# Fitting a helical minibinder to a GatB/YqeY domain-containing protein

How can a binder cover a patch of aromatic and aliphatic side chains while accommodating the charges and amides around it? This site on a GatB/YqeY domain-containing protein, built from helices and adjoining loops, posed that problem for a 79-residue minibinder. All structures and binding effects here were inferred by computation, and none was measured.

Target sequence: MIIEKMKQDQLAFRKSGDKEKAATLTFLLGKLSQDKNSTDEDAIALIKSTVKSTRASLEGHEAQLKQYEEEIAFMESYLPAQLSEEEIRDFLDTAVQNGDKITMSFMGKINMVAKAAGKTVDNQLAKTILQAYLI

Starting binder: QSPELMARGREALAALRRNPGDKAARRRAREVARDIIEDQAEAKKKGEPSIALLLIVLLIAEVLAEEEEEEEEEEHHHH

Here is the predicted structure of the unmutated complex.
């Protein structure tokens, strides 16, 4: 679904003359095509890592800040909505209310439920929040 | 989000956990899980899915799967 949308949008941006967005999608789709069996999860991981690398490159390149921020926002527009901190806390509070002890295995449960809800997870954020429930 | 569905889900999960092999508890838990899944399909279309309700479904499914490995099921039985 994500990869198909990216392919459709790449063609549309080429036709409309949006060369920057087309080039961004060409880069991402080129990386994904290195593996014939790329999935939407592979696309999500690539986008997240590319955003992280782009942000790291902003240090020392402040004159290009707006361009990099626009590129990041465009790439992020393909990601599913992310679980908020409040949603993660509500998830864990619900588990505690149902008598569960919170363990690190709940990282898997958070990701399974997020996928069912059509959302993605910032696993570093979720892990940080979950660790507070272990105590 | 539906407070009634949440209450029904919690009650069904608790009953199932107390006696995982009870066929009536299992049937009620499957029914509530189905009702939550249907409710959440509509909520997802509106952009308002409930993570808490989906967790209840996941927990019910885990208990049901554990018992399914230990019991014969009528799903393969035909008269």
């Amino acid at each position: 679904m994500i990869i198909e949308k990216m392919k459709q949008d790449q063609l549309a941006f080429r036709k409309s003359g949006d060369k920057e967005k087309a080039a961004t999608l060409t880069f991402l789709l080129g990386k994904l095509s290195q593996d014939k069996n790329s999935t939407d999860e592979d696309a999500i991981a690539l986008i997240k890592s590319t955003v992280k690398s782009t942000r790291a490159s902003l240090e020392g390149h402040e004159a290009q800040l707006k361009q990099y921020e626009e590129e990041i926002a465009f790439m992020e527009s393909y990601l599913p909505a992310q679980l908020s901190e409040e949603e993660i806390r509500d998830f864990l509070d619900t588990a505690v209310q149902n008598g569960d002890k919170i363990t690190m295995s709940f990282m898997g449960k958070i990701n399974m439920v997020a996928k069912a809800a059509g959302k993605t997870v910032d696993n570093q954020l979720a892990k940080t929040i979950l660790q507070a429930y272990l105590i | 989000q539906s407070p009634e569905l949440m209450a029904r889900g919690r009650e069904a999960l608790a009953a199932l956990r107390r006696n995982p092999g009870d066929k009536a508890a299992r049937r009620r838990a499957r029914e509530v899980a189905r009702d939550i899944i249907e409710d959440q399909a509509e909520a997802k279309k509106k952009g308002e899915p409930s993570i808490a309700l989906l967790l209840i479904v996941l927990l019910i499914a885990e208990v049901l799967a554990e018992e399914e490995e230990e019991e014969e099921e009528e799903e393969h039985h035909h008269h």

In the starting model, binder helix 3 lay against target F91, T94, A95, K109 and V113. Helix 1 reached target Q97, N98 and D100, while helix 2 and the following loop met target A116 and A117. Every mutation below was made in the binder, on the best design so far.

## Trial 1: M6E

M6, in helix 1, had no stable contact with the target. The predicted verdict on M6E was detrimental. The variant could not be placed reliably on the target, and the contacts did not explain why.

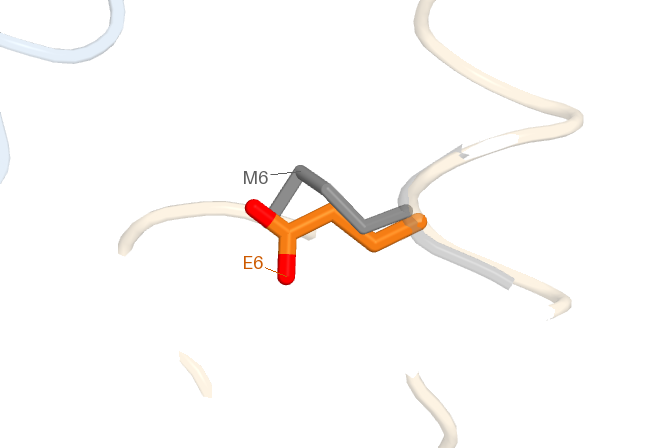
M6E, with the old side chain gray and the new one orange; target residues, blue in close-ups, are too distant to appear here. Throughout, dashed lines are the polar contacts of just the one model drawn; only those that persist from model to model count as bonds in the text.

## Trial 2: R10L

R10, also in helix 1, formed a hydrogen bond to target Q97. Following R10L, the binder was predicted to bind more weakly. No dependable binding mode emerged. Leucine's side chain cannot form hydrogen bonds and probably suited this polar edge poorly.

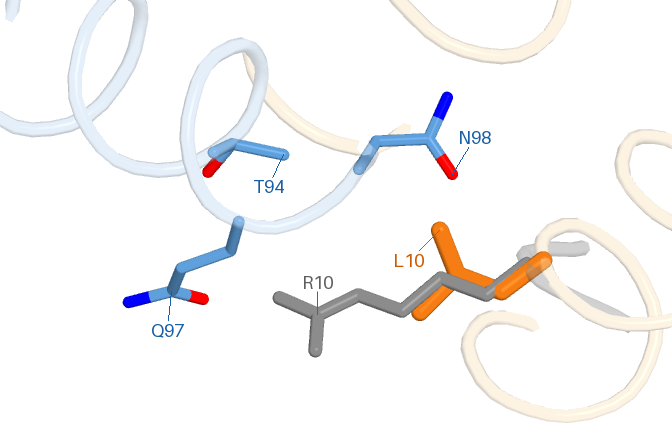
R10L beside target T94, Q97 and N98.

## Trial 3: I51L

I51, in helix 3, rested against target L83, F91 and V113. Carrying I51L, the binder was expected to bind like the best design so far, and isoleucine stayed. Leucine kept L83 and V113 but lost F91; binder L58 left target V113, and binder L59 reached target D100. The two isomers apparently offered comparable packing.

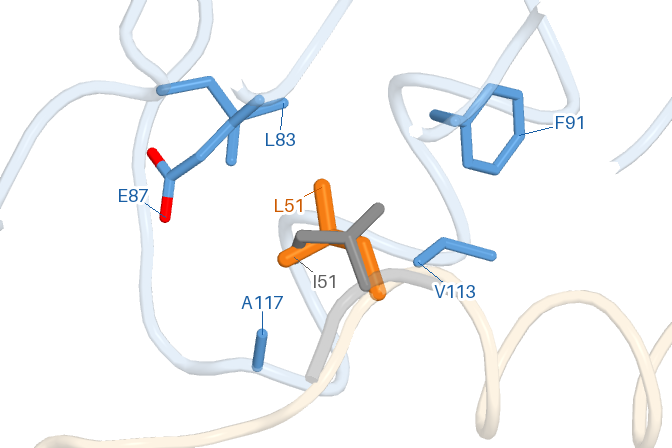
I51L among target L83, F91 and V113.

## Trial 4: I51F

I51F put an aromatic ring where isoleucine met target L83, F91 and V113. This variant was modelled as a far weaker binder than the best design so far. Its placement became uncertain, suggesting that a space able to hold either aliphatic isomer could not take a larger, rigid ring.

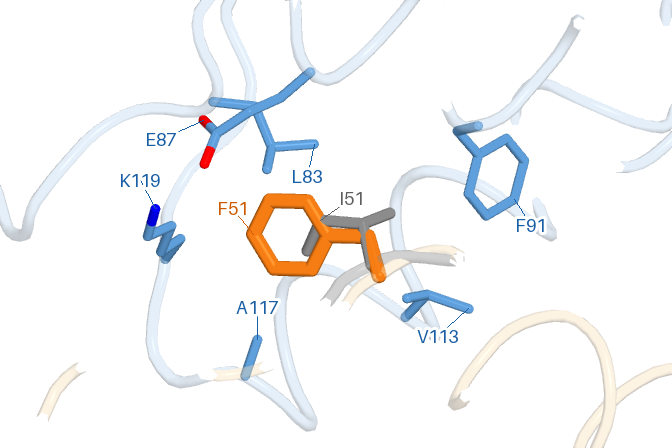
I51F among target L83, F91, V113 and A117.

## Trial 5: R10Y/K44R/P49L/L54I

Binder R10 hydrogen-bonded to target Q97, and K44 to the backbone of target A116. K44 and loop residue P49 touched target A117, while L54 covered target V113, A116 and A117. The combination was computed to be strongly detrimental. It gave no convincing complex. Reshaping the contacts around A117 may have hurt, but no mutation could be blamed individually.

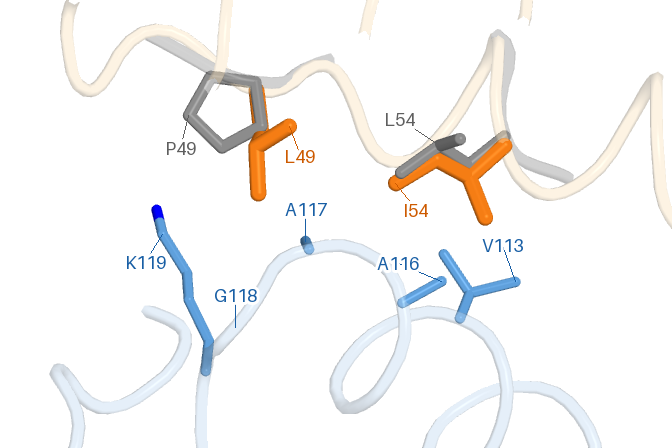
L54I and P49L, overlaid on the earlier pose, near target V113, A116 and A117.

## Trial 6: R10T

R10T shortened the side chain that hydrogen-bonded to target Q97. Following this mutation, predicted binding was far stronger, and it was carried forward. T10 only grazed target N98, so new contacts hardly explained the gain. Given the result with leucine, a small polar residue may have suited this edge, without the cost of ordering a flexible arginine.

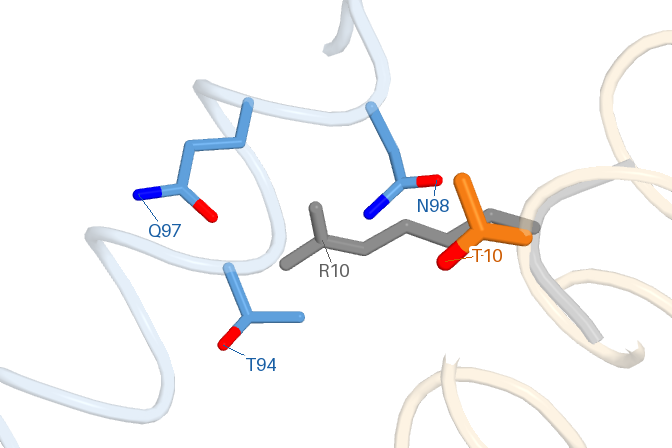
R10T beside target T94, Q97 and N98.

## Trial 7: E62I

E62, in helix 3, formed a salt bridge with target K109. With E62I, the binder was predicted to bind worse than the best design so far. Isoleucine merely brushed K109, probably giving up the charge pairing for little packing in return.

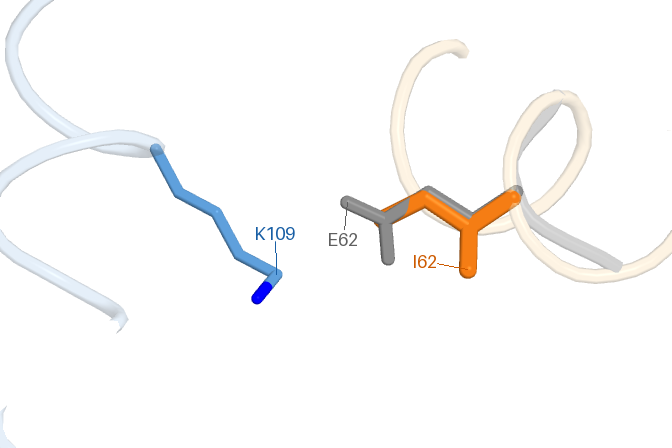
E62I beside target K109.

## Trial 8: L55A

L55, in helix 3, sat against target F91, T94 and A95. The L55A variant was a stronger predicted binder and became the best design so far. Alanine retained F91 and T94. Elsewhere, binder I51, L58 and E62 gained packing against target D90, F91 and K109, respectively, while binder A52 loosened from target T94, and L54 and L58 left target V113. The smaller side chain may have let the helix settle into a better position.

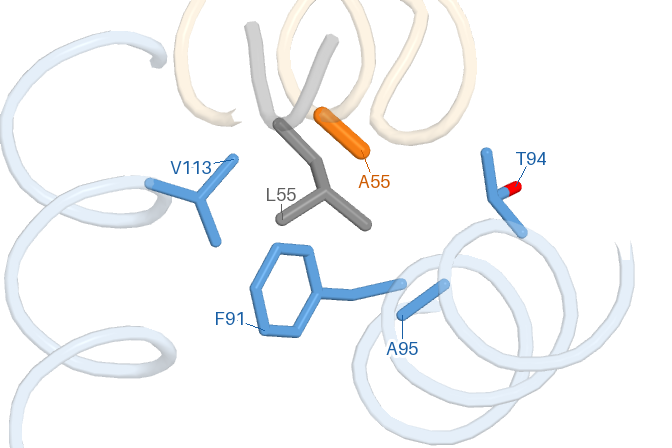
L55A among target F91, T94, A95 and V113.

## Trial 9: H79N

H79, the binder's C-terminal residue, made no lasting target contact. H79N was judged inconsequential in the prediction and was not kept. Asparagine made none either, consistent with a tail outside the interface.

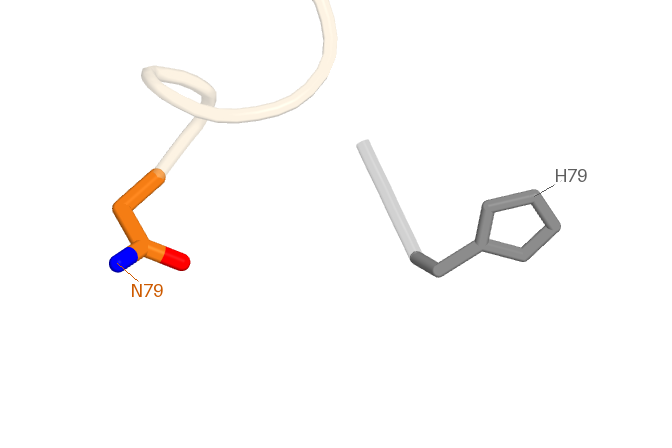
H79N, with the old binder overlaid on the new pose and no target residue nearby.

## Trial 10: R17S/A52L/L54P/I56A

R17, in helix 1, bonded to the backbone of target N98 and formed a salt bridge with target D100. In helix 3, A52 grazed target T94, I56 leaned on it, and L54 covered target A116 and A117. After these mutations, modelled binding was far weaker. No reliable arrangement was found. Proline may have disrupted helix 3, and serine probably lacked arginine's reach, but their effects were not separated.

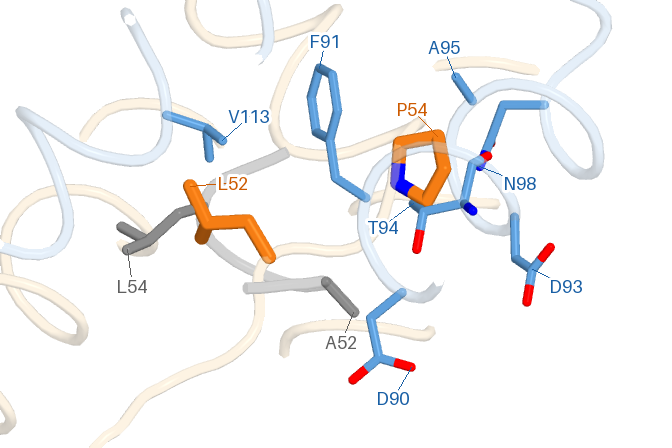
L54P and A52L, overlaid on the earlier pose, near target F91, T94 and V113.

## Trial 11: E73R

E73 lay late in helix 3, with no persistent target contact. Carrying E73R, the binder was expected to bind much like the best design so far, which remained unchanged. Arginine also found no partner on the target, so the charge reversal was probably too remote to matter.

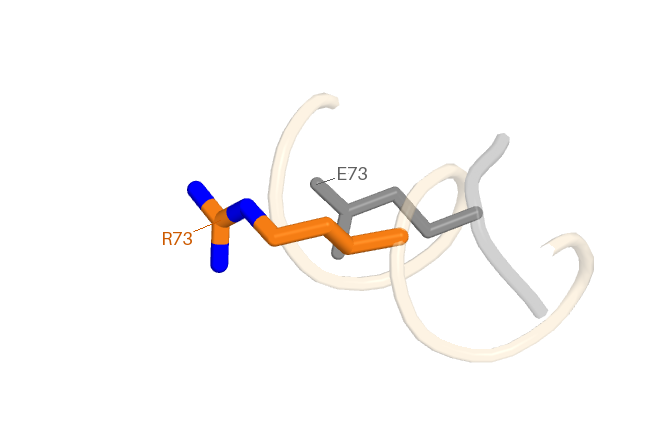
E73R, with no target residue close enough to be drawn.

## Trial 12: L58V/E62S/E73R/E75G

L58 contacted target F91, K109 and M112, and E62 both lay against K109 and paired with its charge. E73 and E75 had no regular target partners. This variant was a stronger computed binder, and all four mutations were carried forward.

V58 kept leucine's partners and added target V113, whereas S62 scarcely reached K109. Binder I51 lost target L83 and V113, and binder I56 eased away from target T94. A compact valine may have improved the fit enough to offset the lost salt bridge. That remained an inference, since only E73R had been tried alone, with no evident effect.

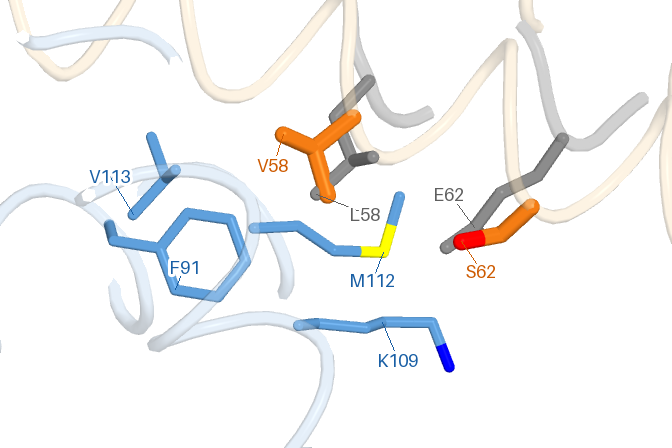
L58V and E62S near target F91, K109, M112 and V113.

## Trial 13: A55Y

A55 fitted against target F91 and T94. The prediction for A55Y was severely detrimental. The binder no longer had a well-defined position. With alanine favored over leucine and tyrosine strongly disfavored, limited room was the likely explanation.

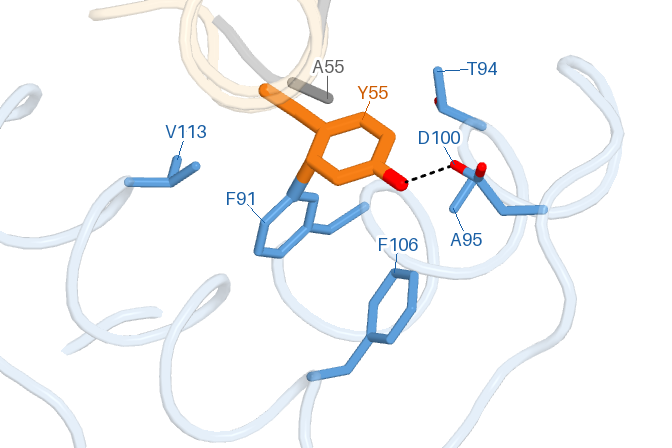
A55Y among target F91, T94, A95 and F106.

## Trial 14: A52V

A52 made only glancing contact with target T94. Following A52V, the binder was predicted to bind about as strongly as before, and alanine stayed. Valine lightly touched target D90 and T94, while binder I51 lost its packing against D90. The extra carbon atoms seemed to bring no net benefit.

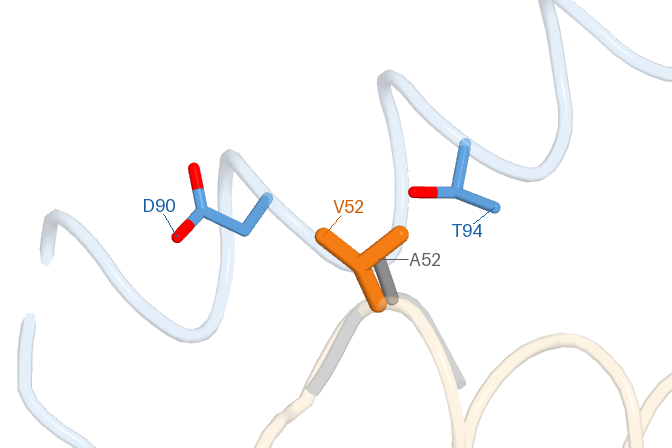
A52V beside target D90 and T94.

## Trial 15: L59K

L59, in helix 3, rested on target A95. Bearing L59K, the binder was expected to bind far worse than the best design so far. No trustworthy complex resulted. Lysine may have paid heavily for shedding water at a nonpolar contact.

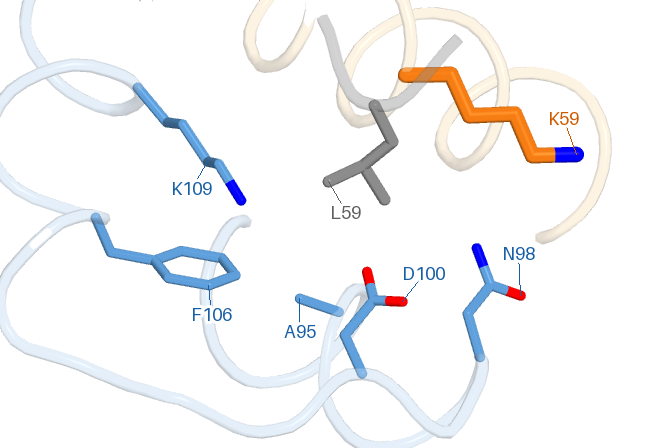
L59K near target A95, D100, F106 and K109.

## Trial 16: R17L/A52F/L54S/I56T

R17 held target D100 and the N98 backbone, and L54 covered target A116 and A117. A52 and I56 skimmed target T94, with I56 also brushing N98. The variant was a far weaker predicted binder than the best design so far. Its binding mode was unresolved. Lost polar bonds, crowding at position 52 and reduced hydrophobic packing were all plausible causes, though none was isolated.

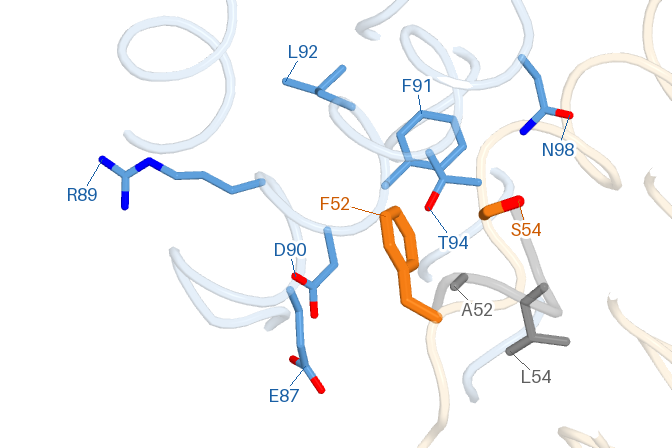
L54S and A52F, overlaid on the earlier pose, near target D90, F91 and T94.

## The resulting design: R10T/L55A/L58V/E62S/E73R/E75G

The best design overall came from trial 12. It was predicted to bind far better than the starting binder, with a confidently modelled interface.

Final binder: QSPELMARGTEALAALRRNPGDKAARRRAREVARDIIEDQAEAKKKGEPSIALLAIVVLIASVLAEEEEEEEREGHHHH

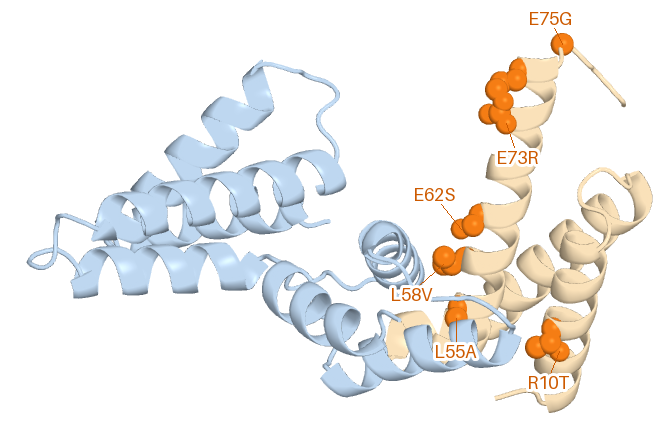
The final complex, with the target pale blue, the binder pale orange and side chains changed from the start shown as orange spheres.

## What this target wanted from a binder

The predictions favored a nonpolar face of modest bulk on binder helix 3. It held an aliphatic residue at 51 against target E87, D90 and F91, alanine at 55 against target F91 and T94, and leucine at 59 against target A95. Valine at 58 met target F91, K109, M112 and V113, although it was favored only as part of a combination.

Around that face, binder K44, P49 and L54 gathered on target A117, binder L13 met target N98, and binder R17 supplied a hydrogen bond and a positive charge to target N98 and D100. These contacts were present in the final model, but none was tested singly. Position 10 did best with small, polar threonine. Position 62 preferred glutamate to isoleucine, yet accepted serine alongside other mutations.

The predictions argued against aromatic rings at 51 or 55, lysine at 59, leucine at 10 and glutamate at 6, and against each combination that replaced L54. Overall, they favored compact hydrophobic side chains at the centre of this site and polar ones along its amide-bearing edge.